# A minibinder against an ATP-binding cassette domain

The surface covered by the binder, on an ATP-binding cassette domain-containing protein from Pseudomonadota, consisted of an exposed strand flanked by helices and loops bearing aromatic, aliphatic and charged side chains. The 63-residue binder met it with three strands and a helix. All structures and binding outcomes were computed rather than measured.

Target sequence: IGEIVNTPTEHQHQGLAAVPNIAGSIVFCHVRFRYTANTPDVIEQLSFSIPAGKFIGITGPSGSGKSTITRLIQRFYTPQQGQIYIDGMDLAIANPLTLRQSISVVLQDNFLFSGTIMENIRLSKPDCSEEDIIEASKLAGAFHFITQLPEAFNTQVGERGSNLSGGQRQRIALARALLPDPRILILDEATSA

Starting binder: MLLELPYEVNGKKYIAYIVVRDGEITVKLYYKENGKLVRKVKIKTIEEAEEVIEKLIEEEEKQ

Modelled complex:
């Protein structure tokens, strides 16, 4: 399920969809794509739209093309045919640096690497202030439980066991994804191959 | 930007992060099972990231 959590300064964007700033709509129009000549078309003729402000999940077995959709949205690749639009702008002419800065893509498996909660959150923006980390944790709904832990943000996770629930781990991973303040957040349910 | 990518080779699972900050692109590769860092590298373009990650995993699996 894609979660869009944004608070842009421009008026068009509400927290998830706004006019005239970012609404977060995504449109695929007759898209065809193949990674290489020796692989089958991963996407043959795909058309769909994701309205702004919606939580959209991308699910399917490995090899279904769901990770490919994410890569196309971020312009890792361009389609052989068709167009992709974000907020009505053709992705082919969009500034890729500005676009990529606005998007975070994370897996829905609540993975935390071995380290502290603070280190896990800070991964996405290493030079951020503690205030940025606190704000991201509040947005993720994690701040309260973290501050009640004996070591708070210095709590060790990942390798053994801090006894964090799955939901607590999920909220820490969400804080990590929110820290860079993306305009679009995609939760990818890819099963690894 | 934060991009989280899963990988699996020879039954071992990895999580890779691609982090872009101030024009620098960093790849951080972790073992999924224990959360420990495998490798951290800087790369020139996002388009090369998956090839770099796959090579890092191949090198790790050869140890």
């Amino acid at each position: 399920i894609g979660e869009i959590v944004n608070t842009p300064t421009e008026h068009q964007h509400q927290g998830l969809a706004a006019v005239p700033n970012i609404a977060g709509s995504i449109v695929f129009c007759h898209v065809r794509f193949r990674y290489t000549a020796n692989t089958p078309d991963v996407i043959e003729q795909l058309s769909f739209s994701i309205p702004a402000g919606k939580f959209i999940g991308i699910t399917g077995p490995s090899g279904s093309g769901k990770s490919t959709i994410t890569r196309l949205i971020q312009r890792f690749y361009t389609p052989q045919q068709g167009q992709i639009y974000i907020d009505g702008m053709d992705l082919a002419i969009a500034n890729p640096l500005t676009l990529r800065q606005s998007i975070s893509v994370v897996l829905q498996d609540n993975f935390l690497f071995s380290g502290t909660i603070m280190e896990n959150i800070r991964l996405s923006k290493p030079d951020c202030s503690e205030e940025d980390i606190i704000e991201a944790s509040k947005l993720a709904g994690a701040f309260h439980f973290i501050t009640q832990l004996p070591e708070a943000f210095n709590t060790q996770v990942g390798e053994r066991g801090s006894n964090l629930s799955g939901g607590q781990r999920q909220r820490i991973a969400l804080a990590r994804a929110l820290l860079p303040d993306p305009r679009i957040l995609i939760l990818d349910e890819a099963t690894s191959a | 930007m934060l991009l989280e990518l899963p990988y699996e080779v020879n039954g071992k699972k990895y999580i890779a992060y691609i982090v872009v900050r101030d024009g620098e692109i960093t790849v951080k590769l972790y073992y999924k099972e224990n959360g420990k860092l495998v490798r951290k590298v800087k790369i020139k373009t996002i388009e090369e990231a998956e090839e770099v990650i796959e090579k890092l995993i191949e090198e790790e699996e050869k140890q």

The binder's first strand paired with the target backbone at Val105, its other strands covered Phe111, Phe113 and Leu123, and its helix faced Arg71, Phe76 and Arg100. Each variant was built on, and compared with, the incumbent, the best design so far. Mutations always denote binder positions.

## Y30E

Y30E seemed to diminish predicted affinity sharply. The binder's Tyr30 had rested against target Phe111 and Phe113, and the variant could not be placed reliably. A carboxylate probably made a poor substitute for a ring beside these nonpolar residues.

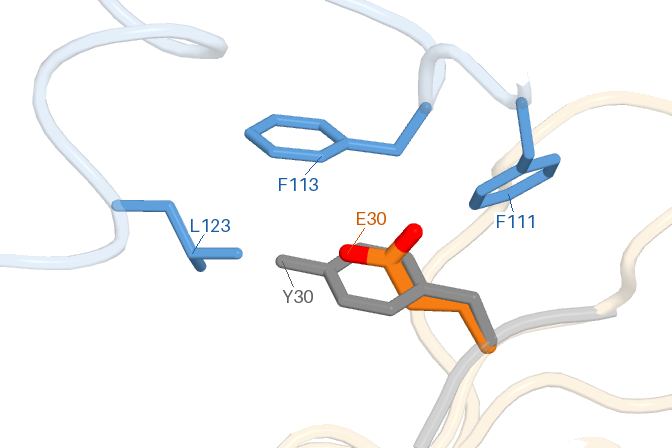
Y30E overlaid on the incumbent's pose near Phe111, Phe113 and Leu123, with the old side chain gray, the new one orange and target residues blue. Throughout, dashed lines are the polar contacts of just the one model drawn; the text goes by what most predictions agree on, which may be fewer bonds.

## I15F + Y17F + V20E + R21H

The predicted effect of I15F + Y17F + V20E + R21H was favorable, and this variant became the incumbent. Phe15 extended the binder's reach from target Phe111 to Leu107 and Asp109. Phe17 gave up a hydrogen bond to target Arg176 but touched Phe113. His21 traded a salt bridge with target Asp127 for a hydrogen bond and added Lys125, while Glu20 only grazed Leu97. Broader packing may have outweighed the lost polar interactions, though no single mutation could be credited.

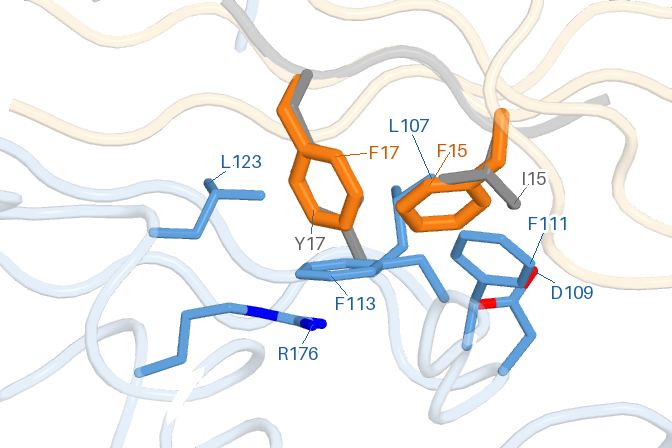
Y17F and I15F with target Leu107, Asp109, Phe111, Phe113, Leu123 and Arg176.

## L3E + F15Y + V19W + K32R

By the model's reckoning, L3E + F15Y + V19W + K32R bound far more weakly than the incumbent, and its placement was uncertain. The binder's Leu3 had lain against target Gln74, Phe76 and Val105, and Val19 against Leu123 and Ser124. Charge at the first site or bulk at the second could have been responsible, as could the subtler changes beside target Asp109 and Phe111.

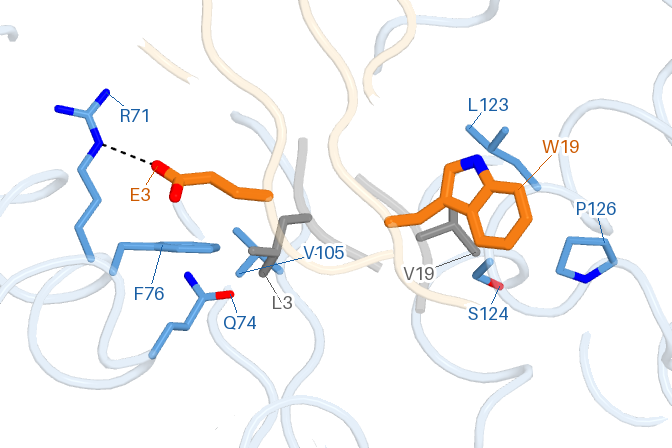
L3E and V19W near target Gln74, Phe76, Val105, Leu123 and Ser124.

## L5T + D22V + Y30W + K32D

With L5T + D22V + Y30W + K32D, predicted binding came out much weaker, with no dependable pose. K32D put an acid where lysine had paired with target Asp109, inviting repulsion. Y30W enlarged the ring against target Phe111 and Phe113, and L5T shortened a side chain touching Phe76. Any benefit from removing the binder's acid near target Asp127 was hidden.

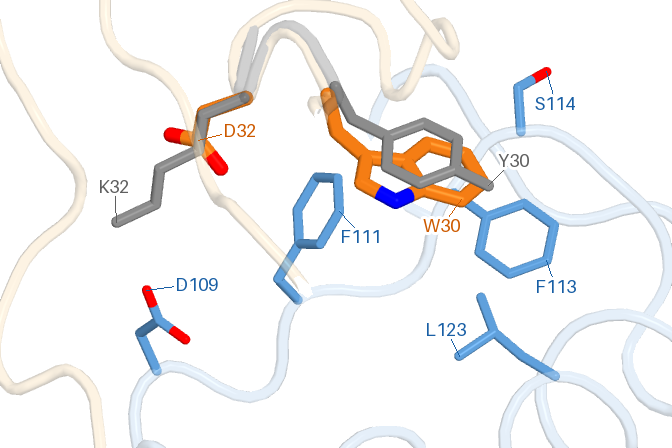
K32D and Y30W overlaid on the incumbent's pose near target Asp109, Phe111 and Phe113.

## L2W + E4V

What L2W + E4V did to modelled binding was weaken it severely, leaving the pose unresolved. Both first-strand residues had formed backbone hydrogen bonds with target Val105. Tryptophan may have overfilled the leucine's site by target Ser124, Arg176 and Ala177, while valine could not replace the glutamate's salt bridge to Arg176.

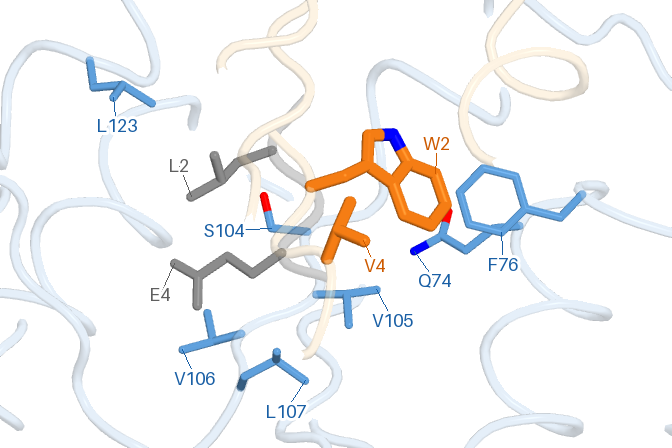
L2W and E4V overlaid on the incumbent's pose along target Ser104 to Leu107.

## L2E

L2E was likely a setback. The glutamate gained a salt bridge to target Arg176, but the contact with Ala177 and this residue's backbone pairing with Val105 disappeared. An extra ion pair apparently could not repay the loss of leucine's fit.

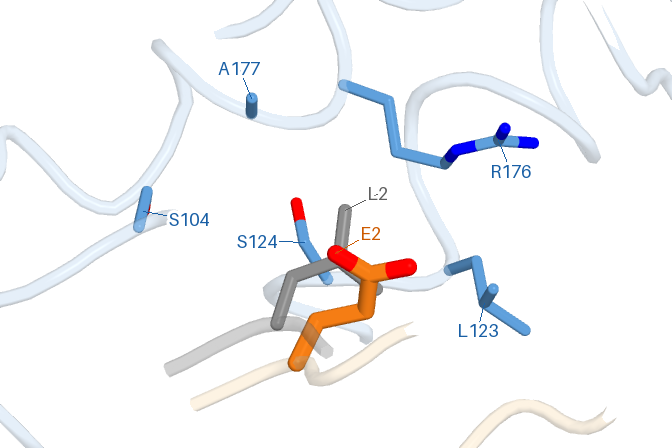
L2E with target Ser104, Leu123, Ser124, Arg176 and Ala177.

## D22H

D22H seemed to leave predicted affinity intact and was not retained. Histidine replaced a like-charge approach to target Asp127 with a hydrogen bond. The repulsion may have cost little in this binder loop.

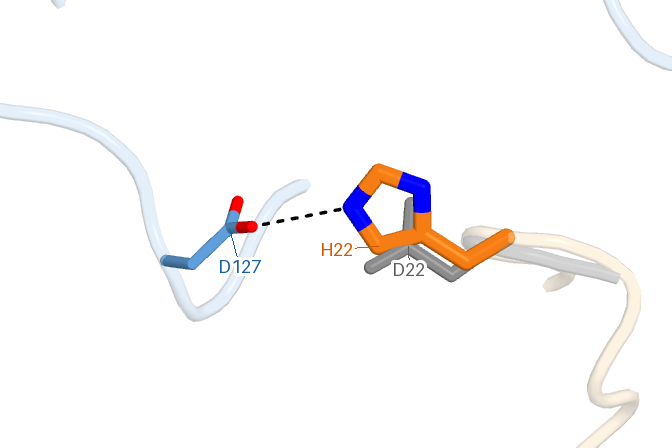
D22H beside target Asp127.

## P6A + Y30F

The computed effect of P6A + Y30F was strongly favorable, making it the new incumbent. The binder's Phe30 kept the contacts with target Phe111 and Phe113, Ala6 scarcely reached Leu107, where proline had packed, and Glu47 now touched Phe76. Removing the hydroxyl may have suited the aromatic patch, and removing proline may have relaxed the first strand, but the contributions were not separated.

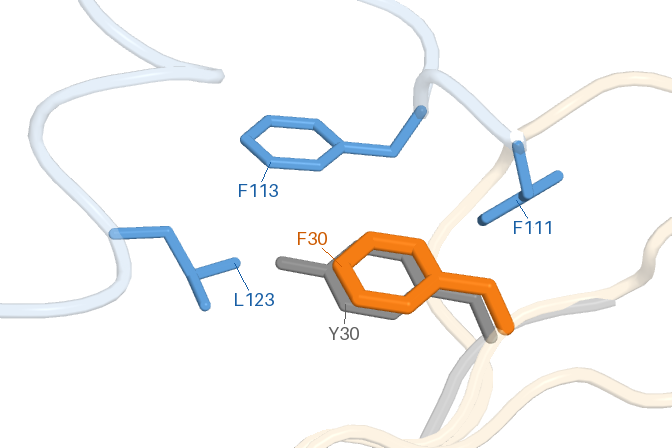
Y30F with target Phe111, Phe113 and Leu123.

## Y31R + E50K

In the model, Y31R + E50K was a weaker binder than the incumbent. Position 31 only brushed target Phe111 before and after. Charge reversal in the binder's helix, however, erased the salt bridge to target Arg71, the more evident explanation. Neighboring contacts with target Leu123 and Phe76 also lapsed.

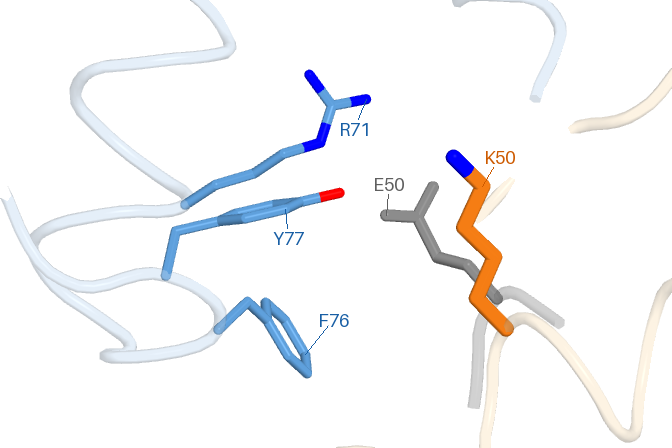
E50K near target Arg71, Phe76 and Tyr77.

## I46V

With I46V, predicted binding came out about equal, and isoleucine stayed. The shorter helix residue still reached target Phe76 and Arg100, suggesting that the missing carbon was dispensable.

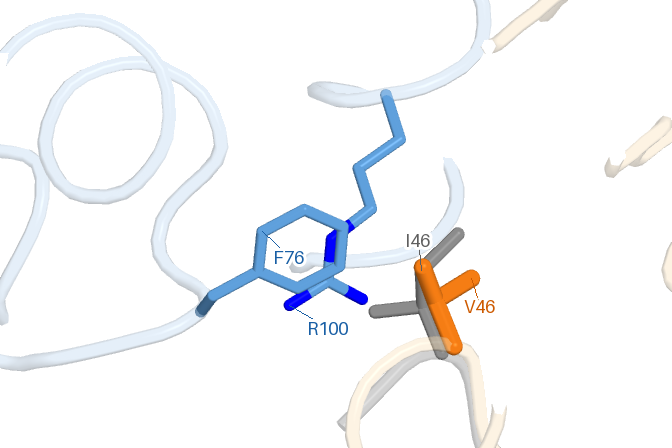
I46V with target Phe76 and Arg100.

## L2Y + F17Y + E20M + K32R

L2Y + F17Y + E20M + K32R weakened modelled binding greatly. Yet the binder's Tyr2 added hydrogen bonds to target Ile103 and Arg176, Met20 settled against Leu97, and Tyr17 and Arg32 kept their predecessors' partners. Contacts with target Lys125 and Phe76 were lost elsewhere, but these changes did not explain so large a decline.

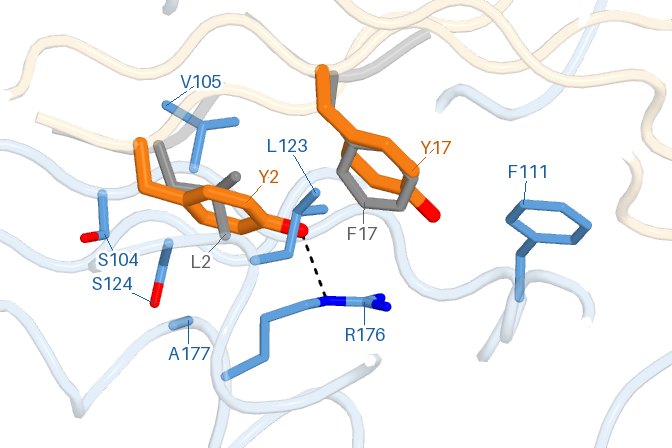
L2Y and F17Y near target Val105, Phe111, Leu123 and Arg176.

## F15M + N34Q + I46M + E50V

F15M + N34Q + I46M + E50V was likely a major setback. Met15 lost the ring's contact with target Asp109, and Gln34 exchanged Glu159 for a hydrogen bond to Ser114. In the binder's helix, Met46 left target Phe76, while Val50 touched it but surrendered the Arg71 salt bridge. Losses in both sheet and helix may have accumulated.

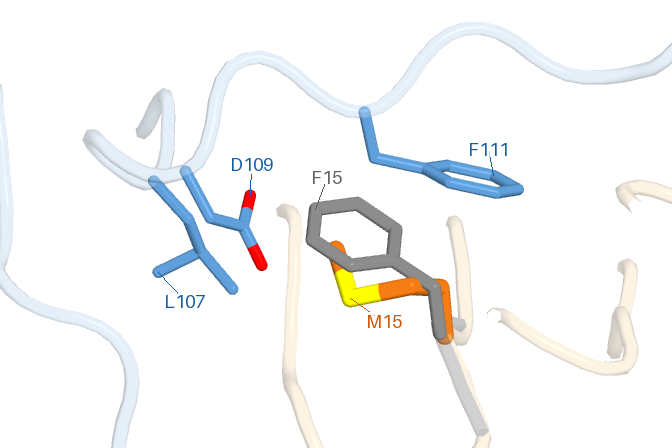
F15M with target Leu107, Asp109 and Phe111.

## I18V

I18V seemed to enhance predicted affinity and was carried forward. Isoleucine had only grazed target Phe76, and valine made no persistent contact. Instead, the binder's Leu5, Ala6 and Tyr7 engaged target Gly65, Ser64 and Lys66, respectively, with Ala6 forming a backbone hydrogen bond. The smaller side chain may have acted indirectly, letting the first strand settle against that loop.

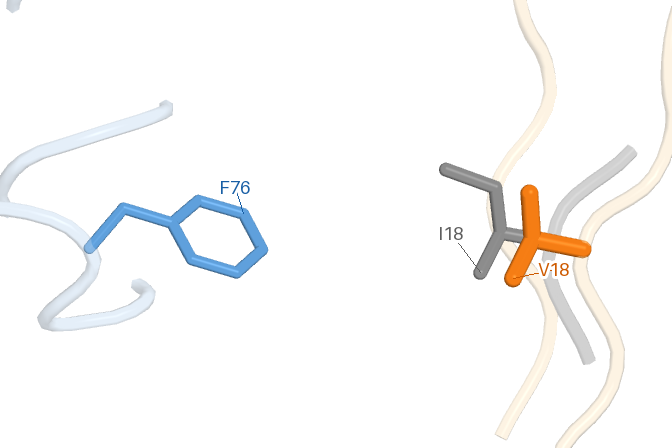
I18V near target Phe76.

## L2I + E20I + E33F + E50Q

The predicted effect of L2I + E20I + E33F + E50Q was highly detrimental. Ile2 kept leucine's packing partners but lost a backbone hydrogen bond to target Ser104. Gln50 abandoned target Arg71 and Lys66, Phe33 found no lasting partner, and the first strand released the Ser64 loop. Closer packing of Ile20 against target Leu97, Arg100 and Gln101 evidently did not compensate.

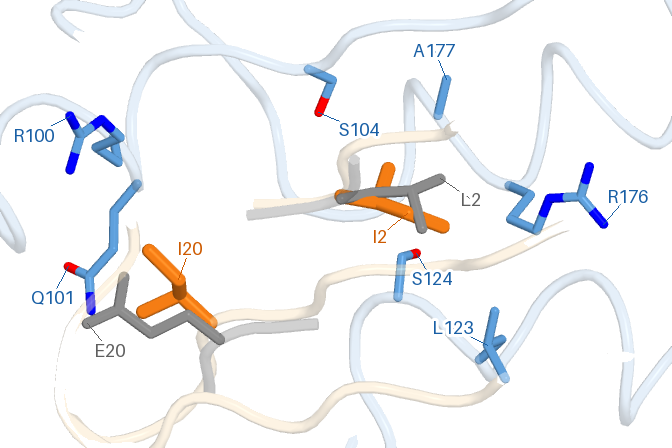
L2I and E20I near target Arg100, Gln101, Ser104, Ser124 and Arg176.

## L3F

By the model's reckoning, L3F bound about as well as the incumbent, so it was not kept. The ring reached beyond target Val105 to Thr70, Arg71, Gln74 and Phe76, but contacts with Ser64 and Gly65 vanished. Gains and losses may have cancelled.

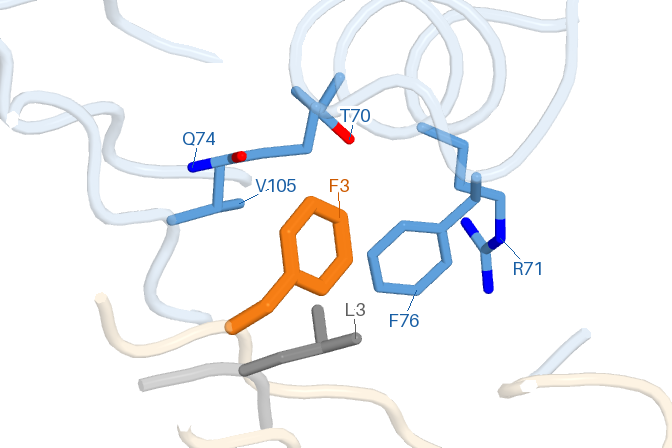
L3F with target Thr70, Arg71, Gln74, Phe76 and Val105.

## V19S + H21Y + K32H + N34K

With V19S + H21Y + K32H + N34K, computed binding came out far weaker. Ser19 lost touch with target Ser124, and Tyr21 lost Lys125, Pro126 and the hydrogen bond to Asp127. His32 reduced the salt bridge with target Asp109 to a hydrogen bond. These losses probably outweighed a new backbone bond from the binder's Lys34 to target Glu159.

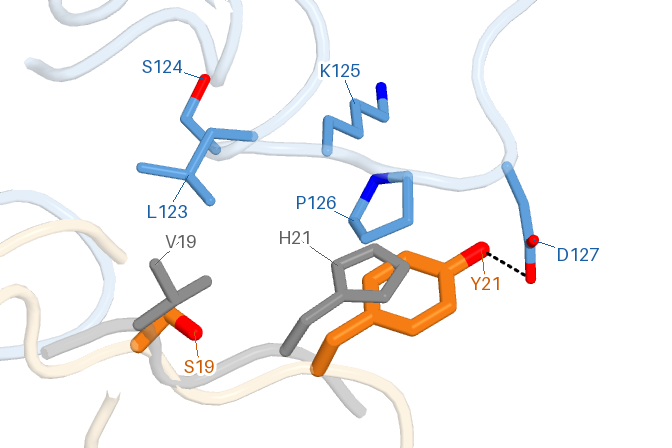
H21Y and V19S beside target Leu123 to Asp127.

## E54D

E54D left modelled binding essentially as it was and was not adopted. Neither acid at this helix position contacted the target consistently, so shortening it probably mattered little.

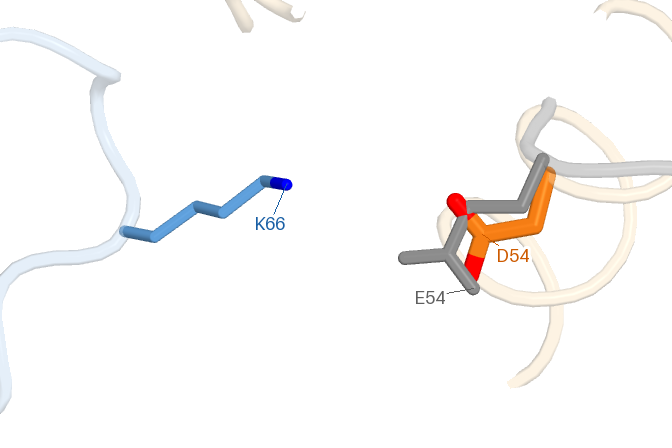
E54D near target Lys66.

## The resulting design

The best design carried P6A + I15F + Y17F + I18V + V20E + R21H + Y30F. It had a confidently modelled interface and was predicted to bind far better than the starting binder.

Final binder: MLLELAYEVNGKKYFAFVVEHDGEITVKLFYKENGKLVRKVKIKTIEEAEEVIEKLIEEEEKQ

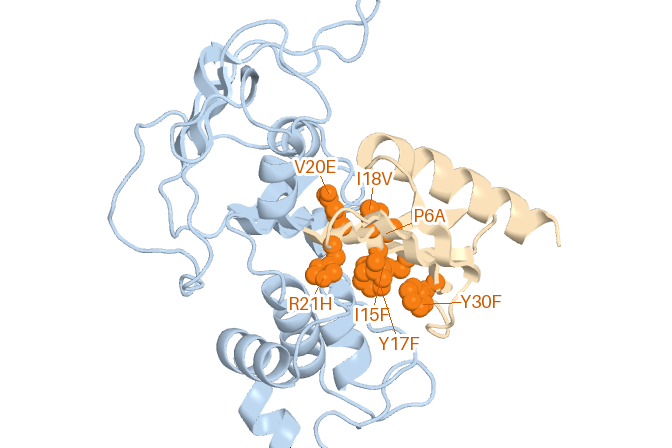
The final complex, with the target pale blue, the binder pale orange and side chains differing from the start as orange spheres.

## What the target wants from a binder

The predictions favored a first strand paired with target Val105, with leucine at binder position 2 and glutamate at 4 facing Arg176. Alanine at 6 and valine at 18 accompanied that strand's extension to the target's Ser64 loop. Around target Phe111, the preferred designs placed phenylalanines at 15, 17 and 30, with valine at 19 and histidine at 21 covering the neighboring Ser124 to Asp127 stretch. They also kept complementary charges: the binder's Lys32 for Asp109, Glu47 for Arg100 and Glu50 for Arg71. Many of these preferences rested on combined mutations.

The clearest feature to avoid was an acid at position 2 or 30. Every variant that replaced Leu2, Lys32 or Glu50 also fared worse, whereas positions 3, 22, 46 and 54 each tolerated a substitution. Added contacts alone did not ensure stronger predicted binding.